Substitutions in a minibinder against a nucleotidyltransferase domain-containing protein

Target sequence: MGTWETIRKIYEKKREEREELRRRMIRKVLKALDRLSENVEFEEAVIFGSIVKPFCFTELSDVDVAFKGLERDKLFYAAAFLSDEIGRDVDVVELESIRFADRITREGLRWRRGSSC

Starting binder sequence: SKEELRRATKEAIDAIQELMKEVDEEGKRFYQGNINMVRGLVKEGELRLAKNYALYILKNIRMVVARIRNQ

Structure prediction before any mutation:
């Protein structure tokens, strides 16, 4: 009886800590995208993958970002910049080059310039 | 440390340049342009960003060369 309650409480605390991590990471990514946009031109950015799905983001998850209008020769810089800002690996893709661009745009979290406002 | 970051960046650039021998001229120009940007960051003192950038380049060229070798 007490052992099961202890296990359940540990699990519930872990789930909430992961959700707090997920929400905080989203804010970090949006701020990092604002800073990136000061130095690099792009039309759109969309955060997608596990980070935008409740309870799917963990301490081991990468962060996924899709760009529209970002020059191909800036992709590695953008990934490195975002990774350095948020302290986690970032995978970047071009919306123009993937089949599921419409789904990512629809289901992801869109960045807007000055998104904190 | 700053010295470790500079060393890691240099080692990554050296590895990228070795792999560049296996890509075509358009690829060589693409990777060289990115290397030039890394070196610019080193000169500006952005050492952690320069290292991470070089590592992202290296990861990509390794995959490209692996695909070329498997054709």
């Amino acid at each position: 009886m007490g052992t099961w309650e202890t296990i359940r409480k540990i699990y519930e605390k872990k789930r909430e800590e992961r959700e707090e991590l997920r929400r905080r990471m989203i804010r970090k990514v949006l701020k990092a995208l604002d800073r990136l946009s000061e130095n690099v031109e792009f039309e759109e950015a969309v955060i997608f993958g596990s980070i935008v799905k409740p309870f799917c983001f963990t301490e081991l998850s990468d962060v996924d970002v899709a760009f529209k209008g970002l020059e191909r020769d800036k992709l590695f810089y953008a990934a490195a910049f975002l990774s350095d800002e948020i302290g986690r690996d970032v995978d970047v893709v071009e919306l123009e080059s993937i089949r599921f661009a419409d789904r990512i745009t629809r289901e992801g979290l869109r960045w807007r310039r000055g998104s904190s406002c | 440390s700053k010295e470790e970051l500079r060393r890691a960046t240099k080692e990554a650039i050296d590895a990228i340049q070795e792999l560049m021998k296996e890509v075509d001229e358009e690829g060589k120009r693409f990777y060289q342009g990115n290397i030039n940007m890394v070196r610019g960051l080193v000169k500006e003192g952005e050492l952690r960003l320069a290292k991470n950038y070089a590592l992202y380049i290296l990861k990509n060229i390794r995959m490209v060369v692996a695909r070329i070798r498997n054709q």

Every structure and binding outcome described here was computed, not measured.

(1) M37W+N60D was a poorer predicted binder than the starting design, which served as the baseline. In the binder's second helix, W37 lay against target K74 as methionine had. In its third helix, D60 kept the asparagine's contact with target F76, which binder Y31 and N34 now also met. A charge beside an aromatic face may have been costly, but neither substitution could be blamed individually.

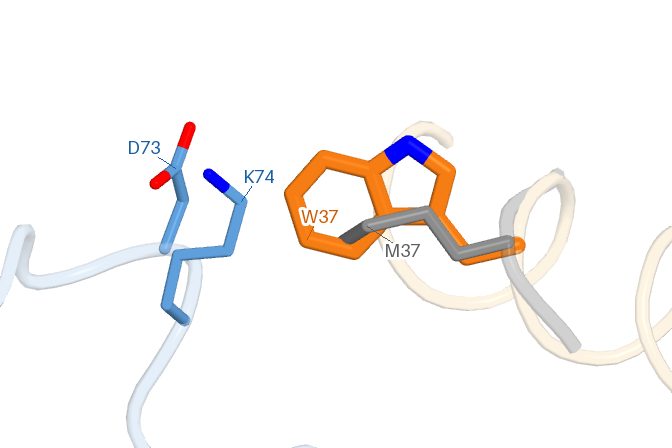
M37W is shown near target D73 and K74, with the old side chain gray, the new one orange and target residues blue. Only one of the repeated predictions is pictured each time, with dashes for its possible hydrogen bonds; a bond that most other predictions lack is treated as absent in the text.

(2) M37Y alone also weakened predicted binding. The tyrosine gave up target K74 and only grazed D73. Although binder N34 gained contact with F76, binder R48 left D84 and Y53 left A80. In these surroundings, the rigid ring apparently fitted less easily than flexible methionine.

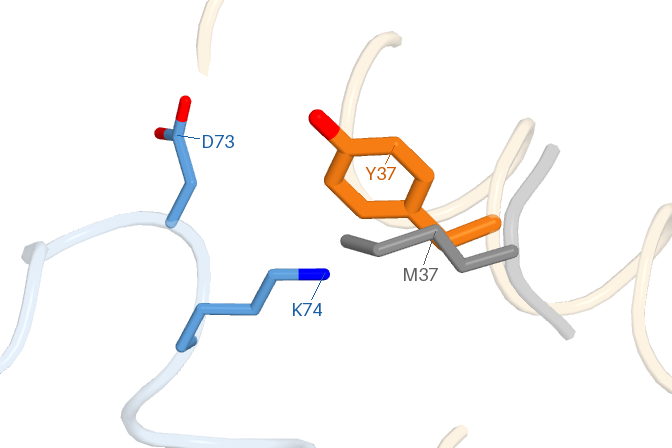
M37Y is shown with target D73 and K74.

(3) The calculation strongly disfavored F30Y+Y56F. In the second helix, Y30 still rested on target R72 and F76 but lost D73. In the third, F56 stayed against target A79, A80 and S83, yet without a hydroxyl it could not hydrogen-bond to the backbone of V90, a strand residue. This mutant alone could not separate the effect of adding one hydroxyl from that of removing another.

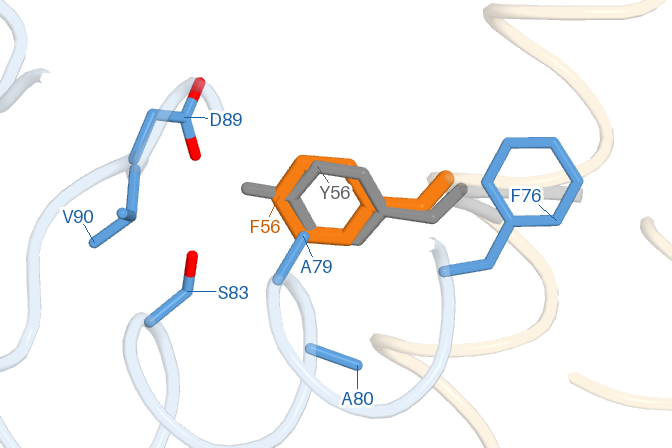
Y56F is shown with target F76, A79, A80, S83, D89 and V90.

(4) F30Q+Y31F was expected to be a much weaker binder. Binder F30 had covered target R72, D73 and F76, while neighboring Y31 only brushed F76. The mutant could not be placed reliably, so its contacts were unknown. Trading a well-packed ring for a polar amide seemed the likelier cause, though Y31F may have contributed.

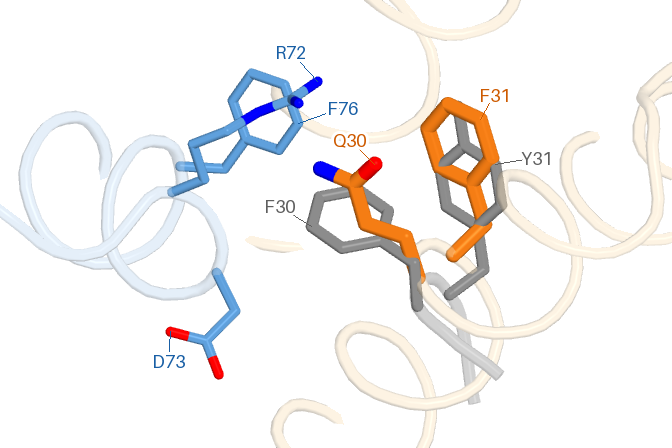
F30Q+Y31F is shown with target R72, D73 and F76.

(5) Y56F by itself was predicted to diminish binding sharply. The ring again sat on target A79, A80 and S83 without the hydrogen bond to V90, and binder I57 lost contact with F76. Removing the hydroxyl was therefore enough for a large penalty, suggesting that it helped hold the ring and its helix in position.

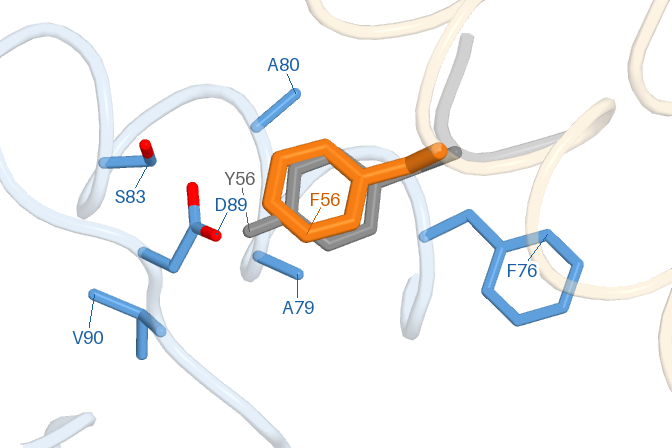
Y56F is shown among target F76, A79, A80, S83, D89 and V90.

(6) Y53S was favored by the calculation and became the baseline. The third-helix tyrosine had pressed against F76, Y77 and A80 on the target's helix, all of which serine scarcely reached. Meanwhile, binder N34 gained a hydrogen bond to the backbone of target R72 and contact with D73. Binder F30 exchanged D73 for L75, and R48 lost its packing on D84. The bulky tyrosine had perhaps kept the second helix from settling against the target's loop, so a residue with extensive contacts could still be an obstacle.

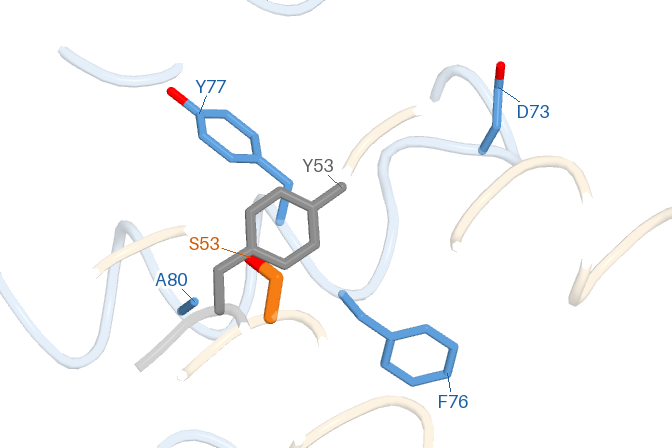
Y53S is shown with target D73, F76, Y77 and A80.

(7) Predicted binding was far weaker for N34Q+M37Q than for the new baseline. Q34 still touched target D73 and F76, but its backbone hydrogen bond moved from R72 to D73. Q37 also bonded to the D73 backbone, giving up methionine's packing on K74 and Y77, and binder F30 lost L75. New third-helix contacts, including a salt bridge from binder R48 to target D84, did not compensate. Either the longer amide or the lost nonpolar packing could have been responsible.

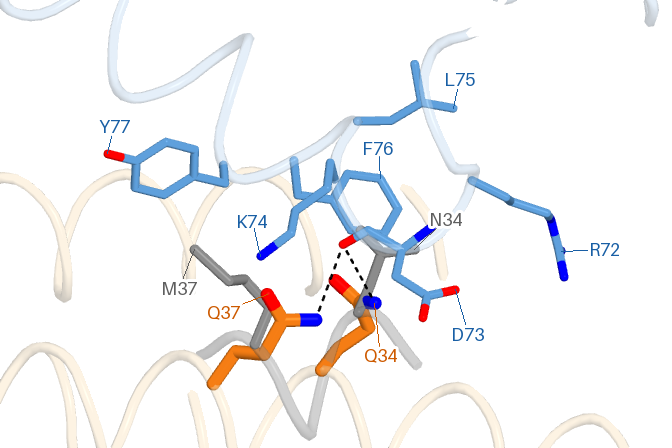
N34Q+M37Q is shown with target R72, D73, K74, L75, F76 and Y77.

(8) L41F+Y56F was a much poorer predicted binder. Binder L41, in the second helix, had leaned on target Y77, while Y56 had spanned F76, A79, A80 and S83 and bonded to V90. No dependable arrangement emerged for the mutant. Since Y56F had already been damaging alone, little could be learned about L41F.

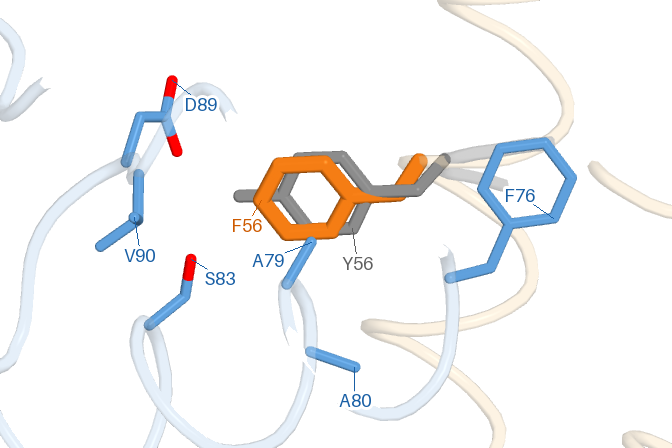
Y56F is shown beside target F76, A79, A80, S83, D89 and V90.

(9) N60S was strongly disfavored by the calculation. Serine still touched target F76, but binder F30 lost L75 and M37 lost K74, while L49 gained Y77. The shorter side chain may have let the binder shift away from the target's loop, although the local contacts did not explain so large an effect.

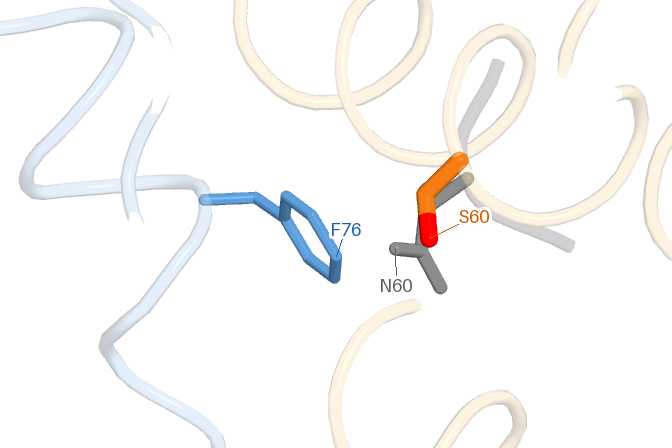
N60S is shown with target F76.

(10) I57A left predicted binding about the same, and the baseline kept isoleucine. Both side chains touched target F76 from the third helix. A methyl group apparently sufficed here, perhaps because binder F30, N34, Y56 and N60 also surrounded that ring.

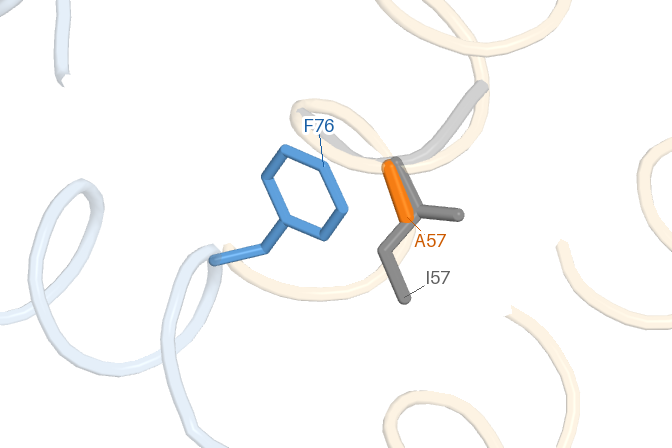
I57A is shown with target F76.

(11) N34D was expected to be a far weaker binder. Asparagine had nestled against target D73 and F76 while hydrogen-bonding to the R72 backbone, and the mutant yielded no trustworthy placement. Aspartate is nearly the same shape, but it cannot donate a hydrogen bond to a backbone carbonyl, and its charge would lie near D73. Either difference could have caused the loss.

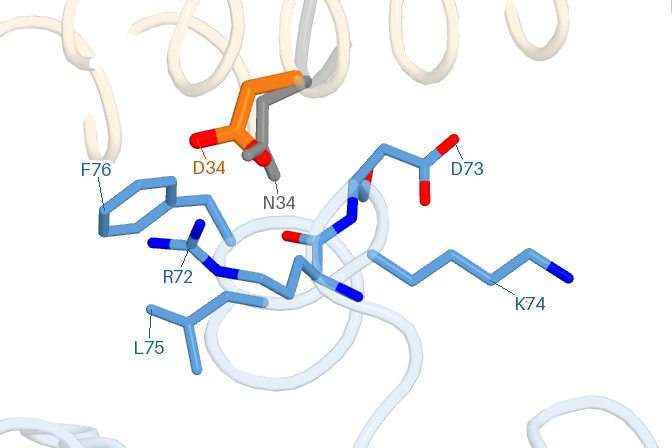
N34D is shown laid onto the earlier design's pose, with target R72, D73, K74, L75 and F76.

(12) F30E was predicted to diminish binding greatly. Phenylalanine had fitted against target R72, L75 and F76, whereas the mutant's position on the target was uncertain. Glutamate might in principle pair with R72, but this result and the earlier glutamine mutant suggested that the site needed a broad nonpolar surface.

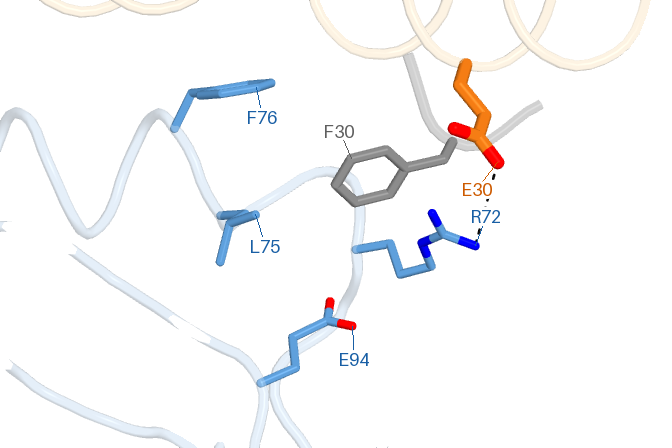
F30E is shown with target R72, L75, F76 and E94.

(13) With L49Y, predicted binding was much weaker. The third-helix leucine had packed against target A80 and F81. Tyrosine kept F81, lost A80, reached Y77 and D84, and hydrogen-bonded to D84, which also formed a salt bridge with binder R48. These apparent gains did not explain the outcome; possibly the ring fitted the space beside A80 less well than leucine.

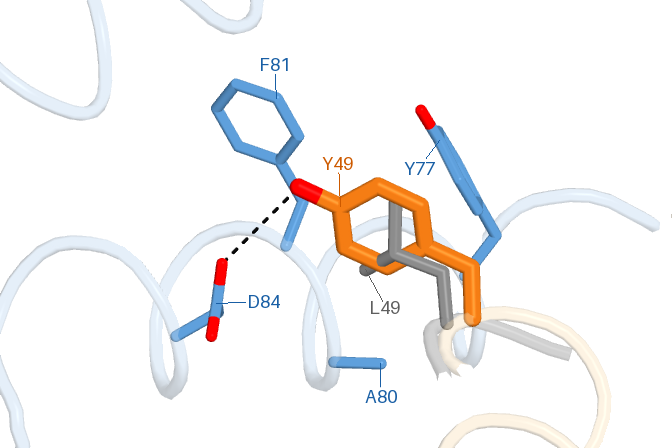
L49Y is shown with target Y77, A80, F81 and D84.

(14) Y56R was a far poorer predicted binder. Arginine retained contact with target F76, A79 and A80 and the hydrogen bond to V90, adding a hydrogen bond to S83 and a salt bridge to D89. However, the salt bridge between binder K59 and target D91 disappeared. Together with Y56F, this suggested that the site needed both a rigid ring and a hydrogen-bonding tip, which tyrosine combines.

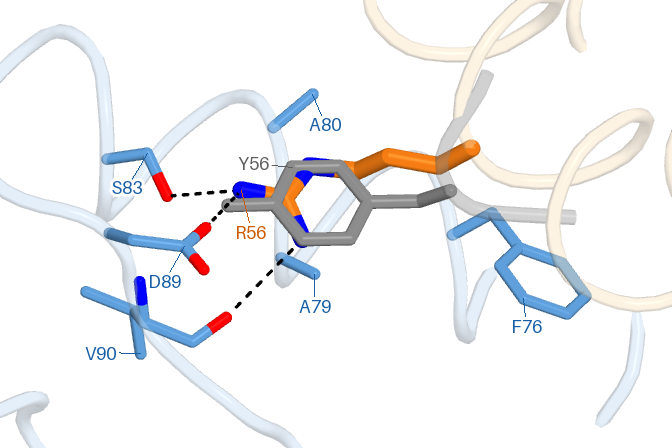
Y56R is shown with target F76, A79, A80, S83, D89 and V90.

(15) The calculation disfavored E26K+R48E. Binder E26, in the second helix, had formed a salt bridge with target R72, which K26 hardly touched. Binder R48 had only skimmed target D84, and E48 made no persistent contact. Both reversals put like charges near each other, so either could have contributed.

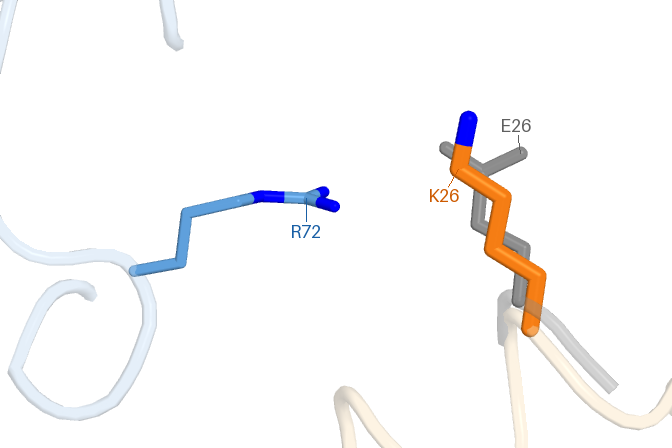
E26K is shown with target R72.

(16) M37Y+N52L was predicted to boost binding and became the baseline, with Y53S retained. Y37 preserved methionine's packing on target K74 and Y77. In the third helix, L52 settled onto target A80, which asparagine had barely reached, and leucine's nonpolar surface suited the alanine methyl group. Binder R48 also gained a salt bridge to D84, and L49 reached Y77. M37Y had been unfavorable in the starting design, so N52L may have supplied the gain, or Y53S may have made room for the ring. Neither explanation was tested separately.

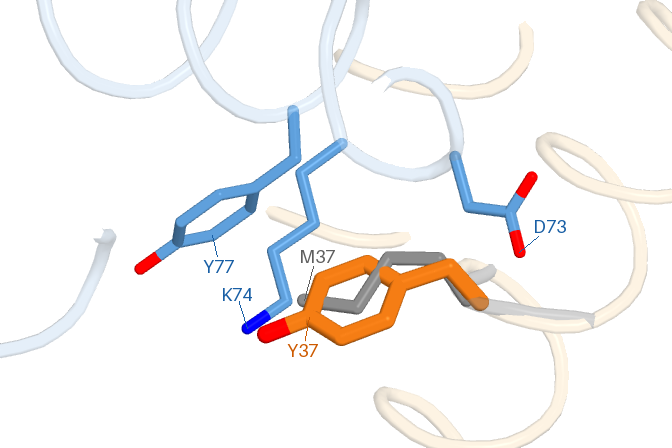
M37Y is shown with target D73, K74 and Y77.

(17) F30Y was expected to be a weaker binder than that baseline. Tyrosine kept target F76 but lost R72 and L75, and binder N34 lost a hydrogen bond to the F76 backbone. The added hydroxyl probably displaced the ring from a snug, largely nonpolar site.

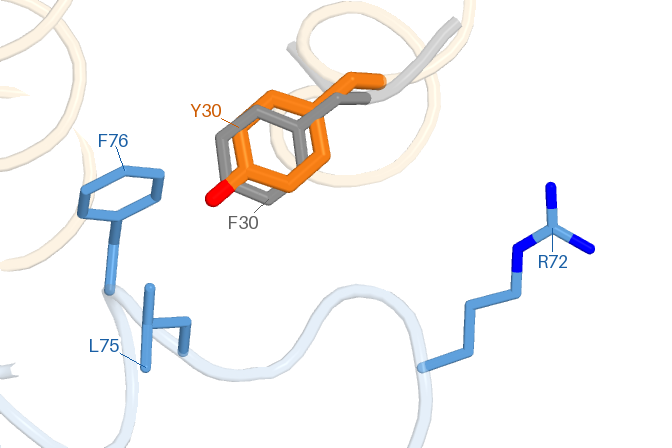
F30Y is shown with target R72, L75 and F76.

The best design was mutant 16, carrying M37Y+N52L+Y53S. It was a far better predicted binder than the starting design, and its interface was modelled with confidence.

Final binder sequence: SKEELRRATKEAIDAIQELMKEVDEEGKRFYQGNINYVRGLVKEGELRLAKLSALYILKNIRMVVARIRNQ

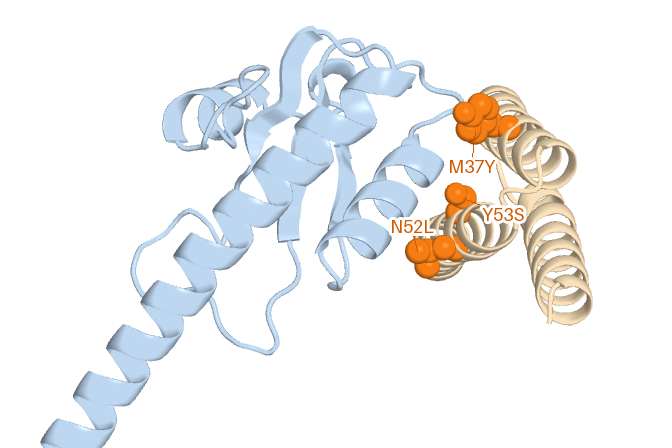
The whole final complex is shown with the target pale blue, the binder pale orange and the side chains that differ from the start as orange spheres.

For this target, the predictions favored a binder that enclosed F76 and gripped the backbone on either side of its helix. At one end, they favored phenylalanine at binder position 30, against target R72, L75 and F76, and asparagine at 34, hydrogen-bonding to the backbone of those same residues. At the other, they favored tyrosine at 56, lying across the helix and bonding to target S83 and V90.

Between these anchors, the favored design had a small serine at 53, leucines at 41, 49 and 52 against target Y77, F81 and A80, and N60 against F76. Position 57 tolerated alanine, while tyrosine at 37 was favored only alongside L52 and S53. Charged binder residues E26, R48 and K59 complemented target R72, D84 and D91. The calculations argued against polar replacements at 30, a negative charge at 34, tyrosine at 49 or 53, phenylalanine or arginine at 56, serine at 60, and reversing the charges at 26 and 48 together. Extra hydrogen bonds and salt bridges did not by themselves ensure stronger predicted binding.